# Reading an Interface: A Small Binder on an Acyltransferase

The target is UDP-N-acetylglucosamine acyltransferase from Actinoalloteichus, possibly a single domain of it. The binder is a 65-residue miniprotein. Structures and outcomes alike are computed from modelled complexes of the two chains; none of them is a laboratory measurement.

Target sequence: MAGGGLVIGDRNVVREFTTINQGTATPTRVGDECYLMSGVHLGHDSTVGNRVTLASTVQVAGHCVVWDEANLGMGALLHQRSEVGPGAMVGMGAVVRRTVGAFTIAVGDPARTTGINEIGLRRQGCGDTAVEALAPLLRGTGPLPADGLPTRLADLLRSWVDRE

Starting binder: MKREISVEKAAENVARVRLGDAEFALGLMPDGTVMINPIKTSDGAVRFEAADFEEILERAEKVLS

Modelled complex:
């Protein structure tokens, strides 16, 4: 039976027919200020961070990690042990089998990165200079910039980079 | 501001929960699945605070045991 249970934080919104499997080894977790829309499923031992939107019918399998600020489109499917980085945007109906990078856009089956979530970055307070400075990190070819980023975003991305 | 909580058994594996002005069904299935279905809410959604949810789960487990 479930050995880890279920932990749901503050100010979360949960819509009709949402199902959540309790953890088997560790708690299934949802952080704060998330939206779990109609028909969402959250699999056992998965972790959802803060300010995440799981649109209607998103299905998250077991042992997944969905980082803060991620936005998963209606009907997206996350294969077991998938990781969706902070601020990532997953397209409607996408099938995620591998890590989706921070502040990237991934679509299709299997999901493929098609670009940077620039709108998400601008909502975090980035201007043109910051977006350009972040591009190497988000493309997987360069480091996190040392400065020039809003504090919350810098902290979140540092956590992502250091997640090893 | 602490919202009033009441939890009553409604059916096998299902508790009826009142949380302030909201009312919802909470299913605690034998396989560990938790189901959340709004009954009476302003917009069809249930809004949780961590402390409220912990208390609701504890009470639901007791009334459904």
């Amino acid at each position: 039976m479930a050995g880890g249970g279920l932990v749901i934080g503050d100010r979360n919104v949960v819509r009709e027919f949402t199902t959540i499997n309790q953890g088997t080894a560790t708690p299934t977790r949802v952080g704060d200020e998330c939206y779990l829309m109609s028909g969402v499923h959250l699999g056992h031992d998965s972790t959802v961070g803060n300010r995440v939107t799981l649109a209607s019918t998103v299905q998250v399998a077991g042992h997944c990690v969905v980082w803060d600020e991620a936005n998963l489109g209606m009907g997206a499917l996350l294969h077991q042990r998938s990781e969706v980085g902070p601020g990532a945007m997953v397209g409607m109906g996408a099938v995620v089998r591998r890590t989706v990078g921070a502040f990237t856009i991934a679509v299709g089956d299997p999901a493929r990165t098609t670009g940077i979530n620039e709108i998400g970055l601008r909502r975090q307070g980035c201007g043109d200079t910051a977006v350009e400075a972040l591009a190497p990190l988000l493309r997987g070819t360069g480091p996190l910039p040392a400065d020039g980023l809003p504090t919350r975003l810098a902290d979140l991305l540092r956590s992502w980079v250091d997640r090893e | 501001m602490k919202r009033e909580i009441s939890v009553e058994k409604a059916a096998e594996n299902v508790a009826r929960v009142r949380l302030g002005d909201a009312e919802f069904a909470l299913g605690l299935m034998p396989d560990g699945t938790v189901m959340i279905n709004p009954i009476k809410t302003s917009d069809g959604a249930v809004r949780f605070e961590a402390a409220d949810f912990e208390e609701i789960l504890e009470r639901a487990e007791k009334v459904l045991s």

How does the starting design sit? Two of its strands run along strands near the target's N-terminus. In strand 4, the binder's G32, V34 and I36 pair backbone to backbone with the target's Q22, I20 and T18. T33 hydrogen-bonds to N21 and rests on T19, V34 lies against L6 and Q22, and I36 covers V14. N37 and P38 continue along F17, R15 and E16.

In strand 5, the binder's V46 and F48 pair with the target's V14 and R11, while R47 lies on V13 and F48 also leans on V14. In the loop that follows, A50 pairs with G9, and E49 sits near D10, a residue of the same charge. Helix 1 then sets F53 on the greasy pair L6 and I8.

## The loop after strand 5 and the start of the helix

Problem: The first round makes two swaps together, E49R and F53Y. The binder's E49 sits close to the target's D10, and F53 rests on L6 and I8. How does the pair compare with the start?

Solution: It scores below the start, which stays the incumbent. The model no longer gives a dependable placement for either new residue. Tyrosine brings a polar hydroxyl to a greasy patch, which may hurt, but the round cannot say which swap is responsible.

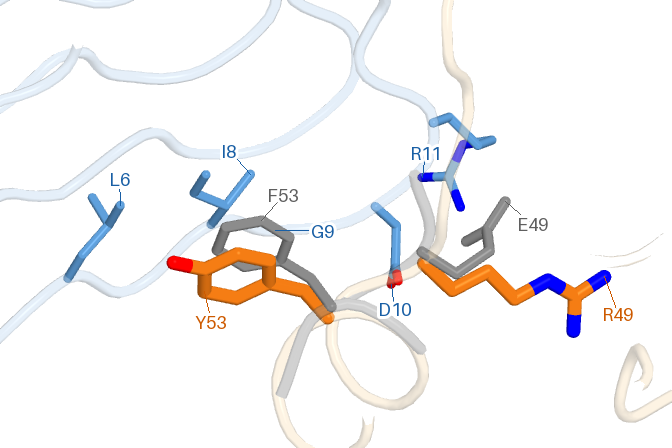
Close-up of E49R and F53Y near target residues L6, I8, G9, D10 and R11, with the old side chains gray, the new ones orange and the target's residues blue. Dashes in these pictures mark polar contacts in a single prediction; the text counts only contacts that most of the models share.

Problem: The next round changes the helix position alone, F53Q. What becomes of the contact with L6 and I8 when the phenylalanine ring gives way to an amide?

Solution: The swap is predicted to bind more weakly, and the incumbent stands. Again the modelled pose is not reliable. Glutamine is polar, and the likely reason is that it makes a poor partner for the target's leucine and isoleucine.

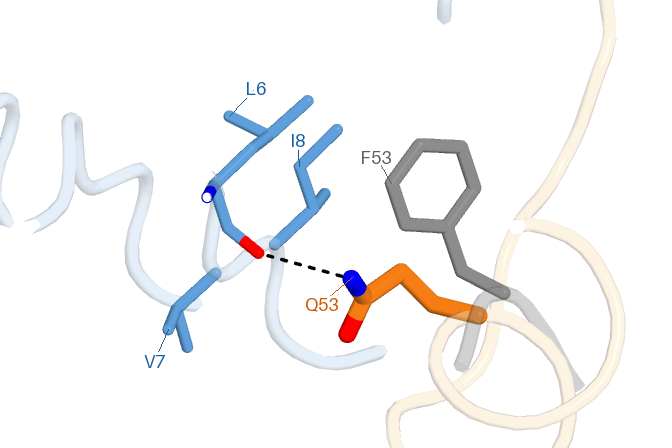
Close-up of F53Q near target residues L6, V7 and I8.

## The turn before strand 4 and the far end of the helix

Problem: This round's swap is D31G, in the loop leading into strand 4. The binder's D31 only grazes the target's M1. Does it matter if that side chain disappears?

Solution: The swap is predicted to be beneficial, and D31G becomes part of the incumbent. The new G31 has no lasting contact with the target, so the contacts do not explain the gain.

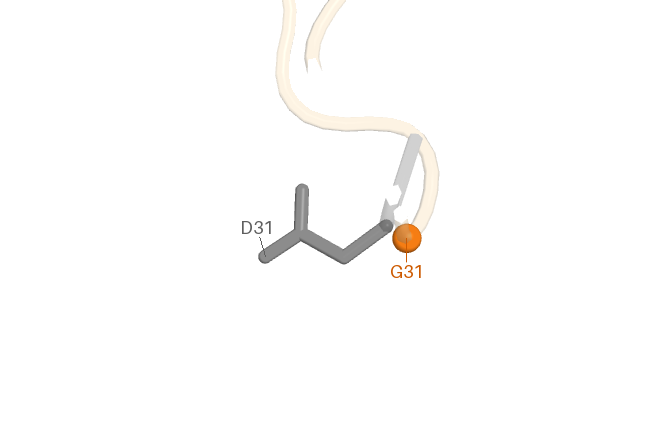
Close-up of D31G, where no target residue is close enough to be drawn.

Problem: Another acidic residue at the edge, E61 in helix 1, also has only a marginal contact with the target's M1. The swap is E61S. Does trimming it change the ranking?

Solution: It is predicted to be neutral, so the incumbent keeps E61. S61 has no lasting contact with the target either. That fits a position at the margin, where little was at stake to begin with.

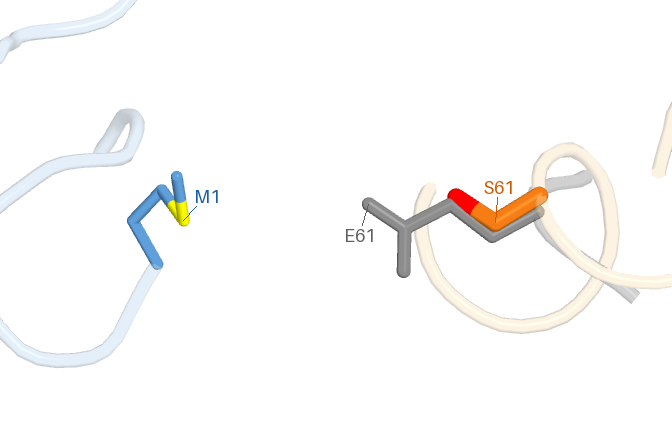
Close-up of E61S near target residue M1.

## Along strands 4 and 5

Problem: Two swaps arrive together, I36S in strand 4 and L57V in helix 1. The binder's I36 covers the target's V14 and pairs with T18 through its backbone; L57 just brushes L6. How does the double change fare?

Solution: It is inferior by the score and is not carried forward. S36 retains only a slight contact with T18, and V57 has no steady one. Nearby, G32 loses its pairing with Q22, and T33 loses both T19 and N21, although F48 reaches I8 and E49 hydrogen-bonds to the backbone of R11. Small, polar serine is a weak cover for V14, but the two swaps are not separated here.

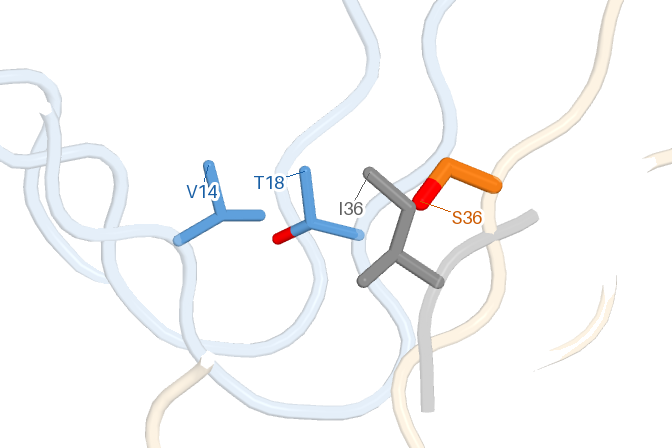
Close-up of I36S near target residues V14 and T18.

Problem: The round's swap is F48K, in strand 5. The binder's F48 pairs through its backbone with the target's R11 and N12, and its ring lies on V14. Can a lysine take its place?

Solution: The swap is predicted to diminish binding, and F48 stays in the incumbent. No trustworthy pose emerges for K48. A charged side chain is probably ill suited to a spot where the phenylalanine ring meets a greasy valine.

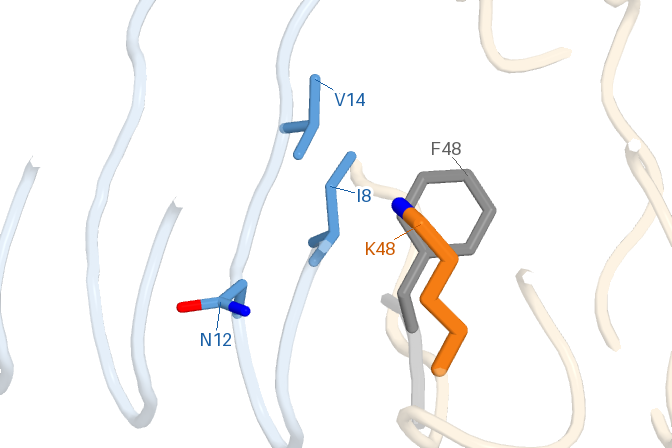
Close-up of F48K near target residues I8, N12 and V14.

Problem: Neighbours in strand 4 change together in this round, M35H and I36E. The binder's M35 has a light contact with the target's T18 and T19, while I36 covers V14 and pairs with T18. What does the pair do?

Solution: It scores below the incumbent, which is unchanged. The model does not settle either residue. Glutamate would put a charge where isoleucine met V14, a plausible cause, though M35H cannot be cleared of blame.

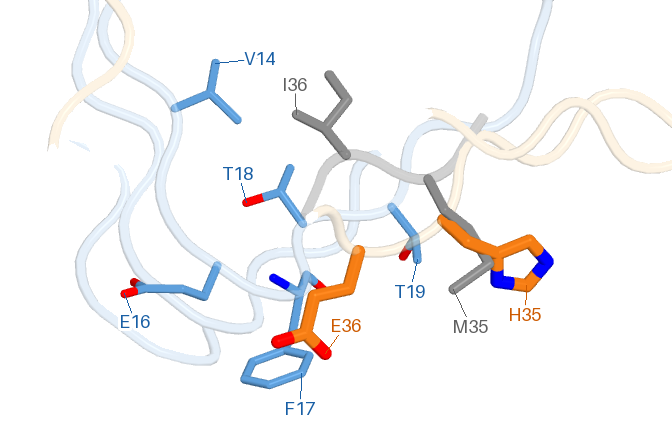
Close-up of I36E and M35H, laid onto the earlier design's pose, near target residues V14, E16, F17, T18 and T19.

Problem: The swap is now R47N, in strand 5, where the binder's R47 rests on the target's V13. Is asparagine, shorter and uncharged, an adequate replacement?

Solution: It is predicted to bind more weakly, so R47 remains. N47 makes only faint contact with N12 and V13, even as M35 settles more firmly on T19. The shorter side chain probably covers too little of V13.

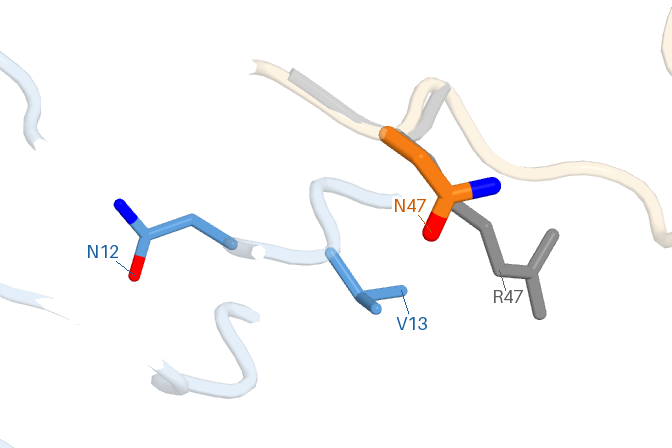
Close-up of R47N near target residues N12 and V13.

Problem: Position 35 returns, this time by itself, as M35A. The binder's methionine touches the target's T18 and T19 only lightly. What does cutting it back to a methyl group do?

Solution: The swap is superior by the score, and the incumbent now carries M35A beside D31G. A35 has the same light contact with both threonines, and the backbone of G44 gains a hydrogen bond to R15. Perhaps a large greasy side chain earned little beside two polar threonines.

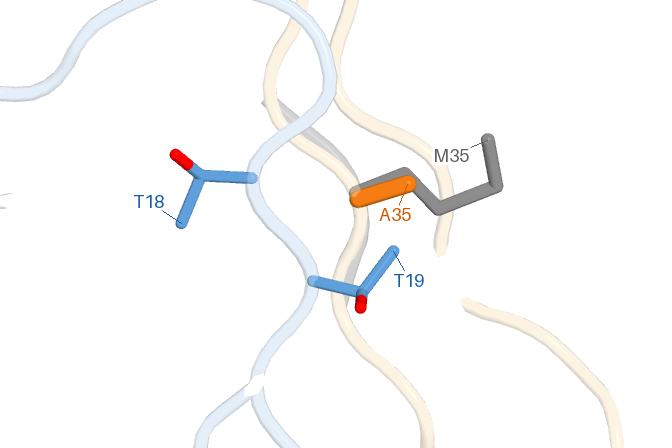
Close-up of M35A near target residues T18 and T19.

## The helix over L6 and I8

Problem: This round pairs F53M with V63A, both in helix 1. The binder's F53 sits on the target's L6 and I8; V63 has no steady contact with the target. How do the two swaps rank together?

Solution: They are predicted to boost binding, and both enter the incumbent. M53 holds the same two residues. Around it, F48 now reaches I8, L57 reaches L6, and the backbone of G32 gains a hydrogen bond to Q22, while G44 loses its bond to R15 and E49 its contact with D10. Flexible methionine may let neighbours share the greasy patch, but credit stays with the pair for now.

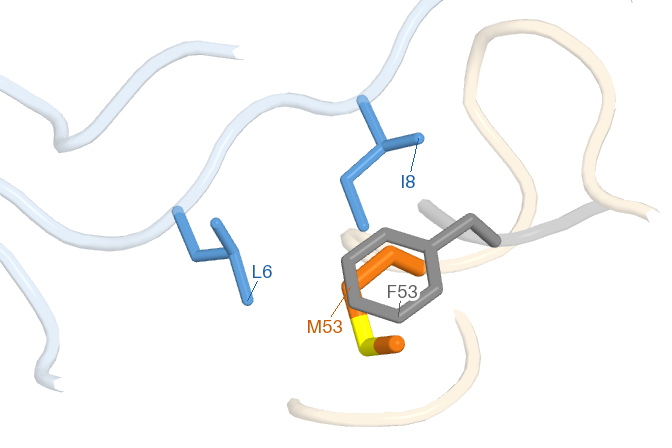
Close-up of F53M near target residues L6 and I8.

Problem: The swap M53F puts phenylalanine back while leaving A63 in place. The incumbent's M53 rests on the target's L6 and I8. Does the ring do as well in this setting?

Solution: It scores below the incumbent, so M53 stays. F53 still covers L6 and I8, but F48 lets go of I8, L57 of L6, and E49 of the backbone of R11. With A63 present, then, methionine is the better-ranked residue, probably because the bulkier ring leaves its neighbours less room. What V63A does by itself remains untested.

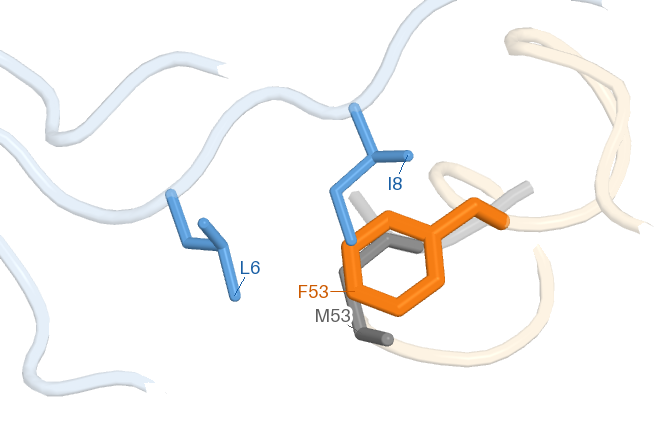
Close-up of M53F near target residues L6 and I8.

Problem: A third greasy side chain is tried at the same place, M53I. The incumbent's methionine spans the target's L6 and I8. Is isoleucine, branched and shorter, an equal?

Solution: The swap is predicted to be strongly deleterious, and the incumbent holds. I53 keeps I8 but loses L6, and F48 also leaves I8, though E49 now rests on D10. Greasiness alone does not seem to be enough; the side chain probably needs length to cover both residues.

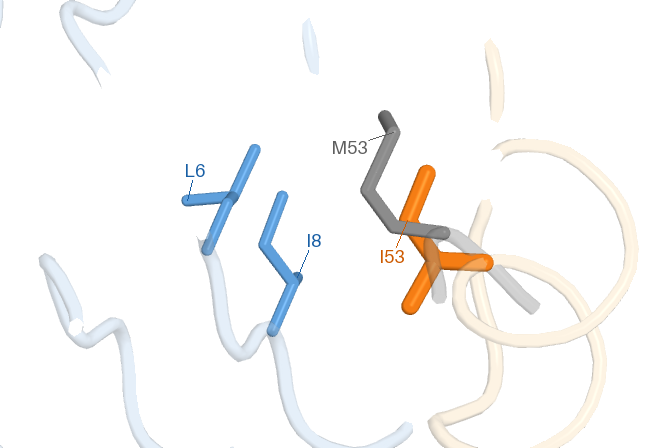
Close-up of M53I near target residues L6 and I8.

## The strand pairing and its neighbours

Problem: I36V is a small swap in strand 4, removing a single carbon. The binder's I36 lies on the target's V14 and pairs with F17 and T18 through its backbone. Does so slight a trim matter?

Solution: It ranks far below the incumbent, which keeps I36. The model loses its reliable pose. Valine is still greasy, so the likely shortfall is size: less side chain to set against V14.

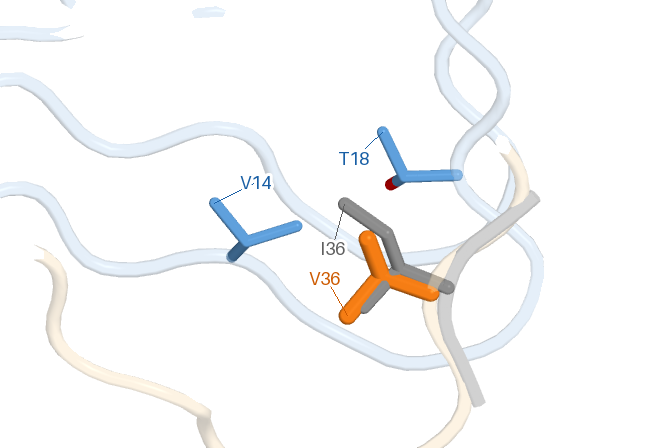
Close-up of I36V near target residues V14 and T18.

Problem: Position 47 in strand 5 comes up again, as R47H. The binder's arginine rests on the target's V13. How does a histidine compare?

Solution: By a wide margin, the swap is predicted to bind more tightly, and H47 joins the incumbent. Yet H47 lies on V13 just as R47 did, so the contacts do not account for the size of the gain.

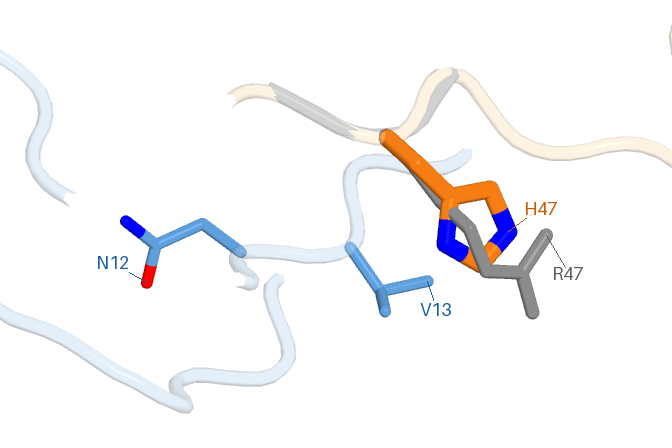
Close-up of R47H near target residues N12 and V13.

Problem: The swap V34I adds one carbon in strand 4. The binder's V34 lies against the target's L6 and Q22 and pairs with I20 through its backbone. Does the extra bulk alter anything?

Solution: It is predicted to be neutral, leaving the incumbent as it was. I34 repeats every contact of V34, while T33 next door loses its hold on T19. The two side chains are alike in character, which fits the tie.

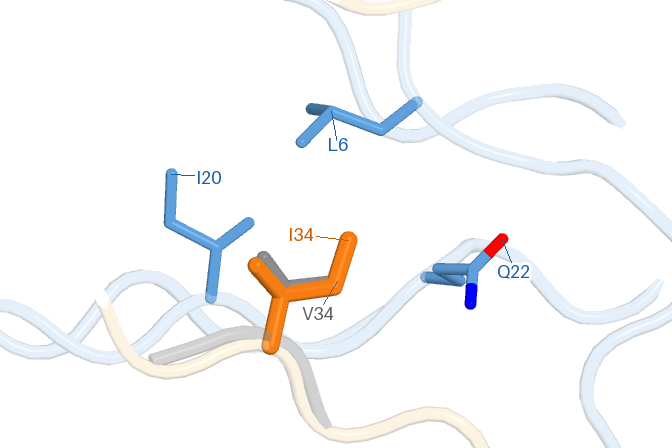
Close-up of V34I near target residues L6, I20 and Q22.

Problem: E49T changes the loop after strand 5. The incumbent's E49 sits near the like-charged D10 of the target, but it also hydrogen-bonds to the backbone of R11 and rests against that residue. Can threonine stand in?

Solution: It scores far below the incumbent, and E49 is kept. No dependable pose remains. Threonine is shorter and carries no charge, so it probably cannot replace what glutamate offers beside R11.

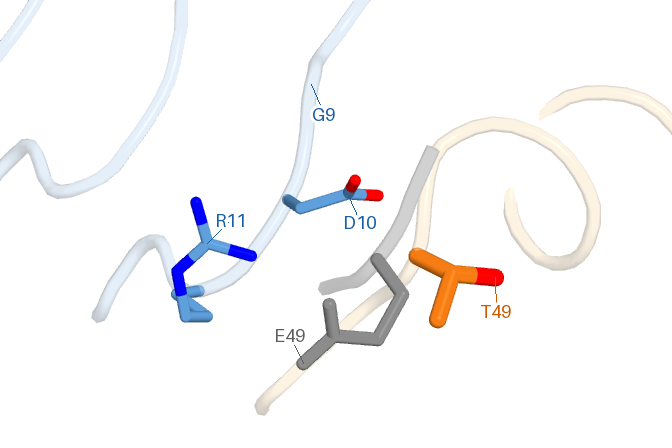
Close-up of E49T near target residues G9, D10 and R11.

Problem: In strand 5, the swap is V46F. The binder's V46 pairs with the target's V14, backbone to backbone. Is there room for a large ring at this position?

Solution: The swap is predicted to diminish binding severely, so V46 remains. The modelled placement becomes unreliable. The added bulk probably disturbs the strand pairing.

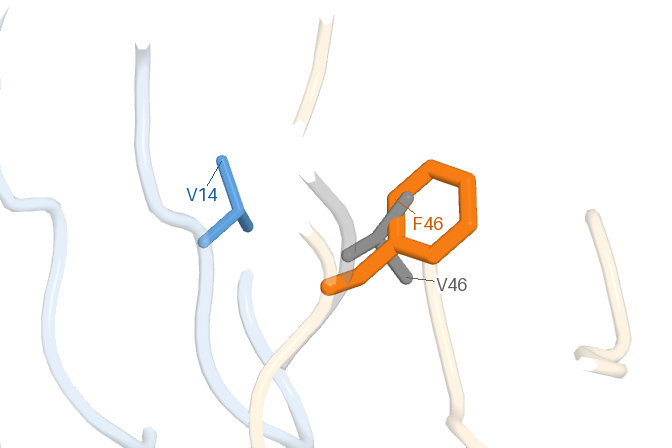
Close-up of V46F near target residue V14.

Problem: The swap H47Y trades one aromatic side chain for a larger one. The incumbent's H47 rests on the target's V13. Does tyrosine serve equally well?

Solution: It is far inferior by the score, and H47 stays. Y47 still lies on V13, so the contacts do not explain the drop. Being aromatic is evidently not sufficient here.

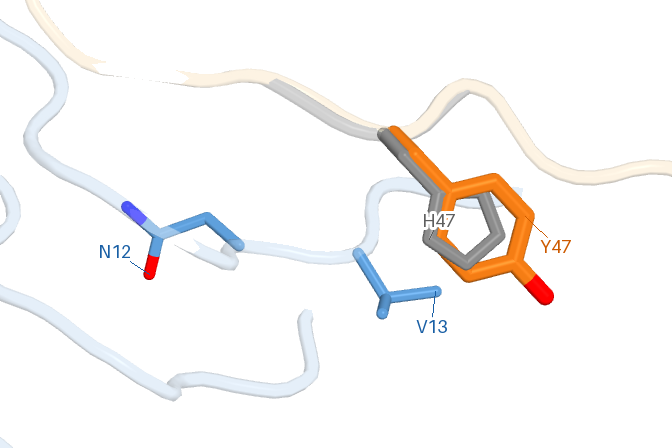
Close-up of H47Y near target residues N12 and V13.

Problem: I36T revisits the centre of strand 4, where the binder's I36 covers the target's V14 and pairs with F17 and T18. Threonine is close to valine in size, but polar. How does it rank?

Solution: It is predicted to bind far more weakly, and the incumbent is unchanged. The model again finds no firm pose. Threonine is both smaller and more polar than isoleucine, and either difference could weaken the cover over V14.

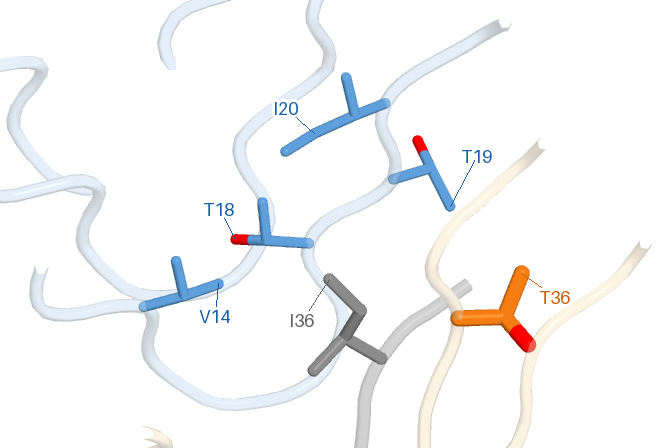
Close-up of I36T near target residues V14, T18, T19 and I20.

The rounds end here. The overall best is the incumbent carrying D31G, M35A, R47H, F53M and V63A, which ranks far above the starting design.

Final binder: MKREISVEKAAENVARVRLGDAEFALGLMPGGTVAINPIKTSDGAVHFEAADMEEILERAEKALS

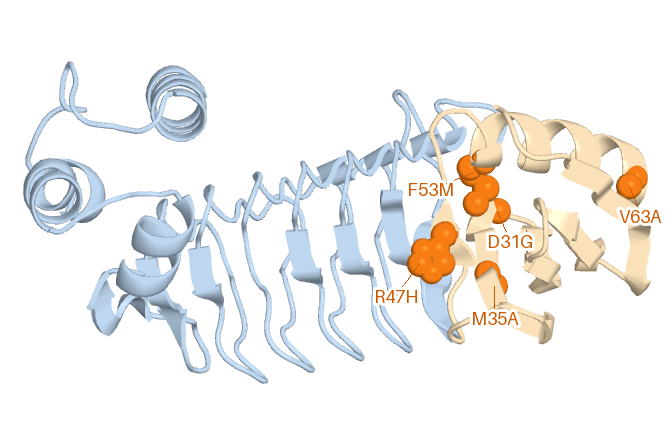
The whole final complex, with the target pale blue, the binder pale orange, and the side chains that differ from the start shown as orange spheres.

## What this target wants from a binder

The predictions favor a binder that pairs two strands with the target's edge and lays a greasy helix face over L6 and I8. Binder position 36 should stay isoleucine: valine and threonine each rank far lower alone, and serine and glutamate also lose, though in company with other swaps. Position 46 favors a modest valine over a bulky phenylalanine, and position 48 a greasy ring over a charged lysine. At position 34, valine and isoleucine are interchangeable.

Position 53 wants a long, flexible, greasy side chain. Methionine outranks phenylalanine when A63 is present, isoleucine is too short to keep L6, and glutamine fares poorly. Tyrosine also loses, but only alongside E49R. Position 49 favors glutamate beside R11 despite the nearby D10; threonine fails clearly, while arginine was never judged alone.

Position 47 favors histidine over arginine, and both over the variants tried against them, asparagine and tyrosine respectively, for reasons the contacts leave open. Where the target is only grazed, less can be more: glycine at 31 and alanine at 35 both help, though serine at 61 changes nothing. The things to avoid are polar or charged side chains over V14, L6 and I8, and extra bulk at position 46.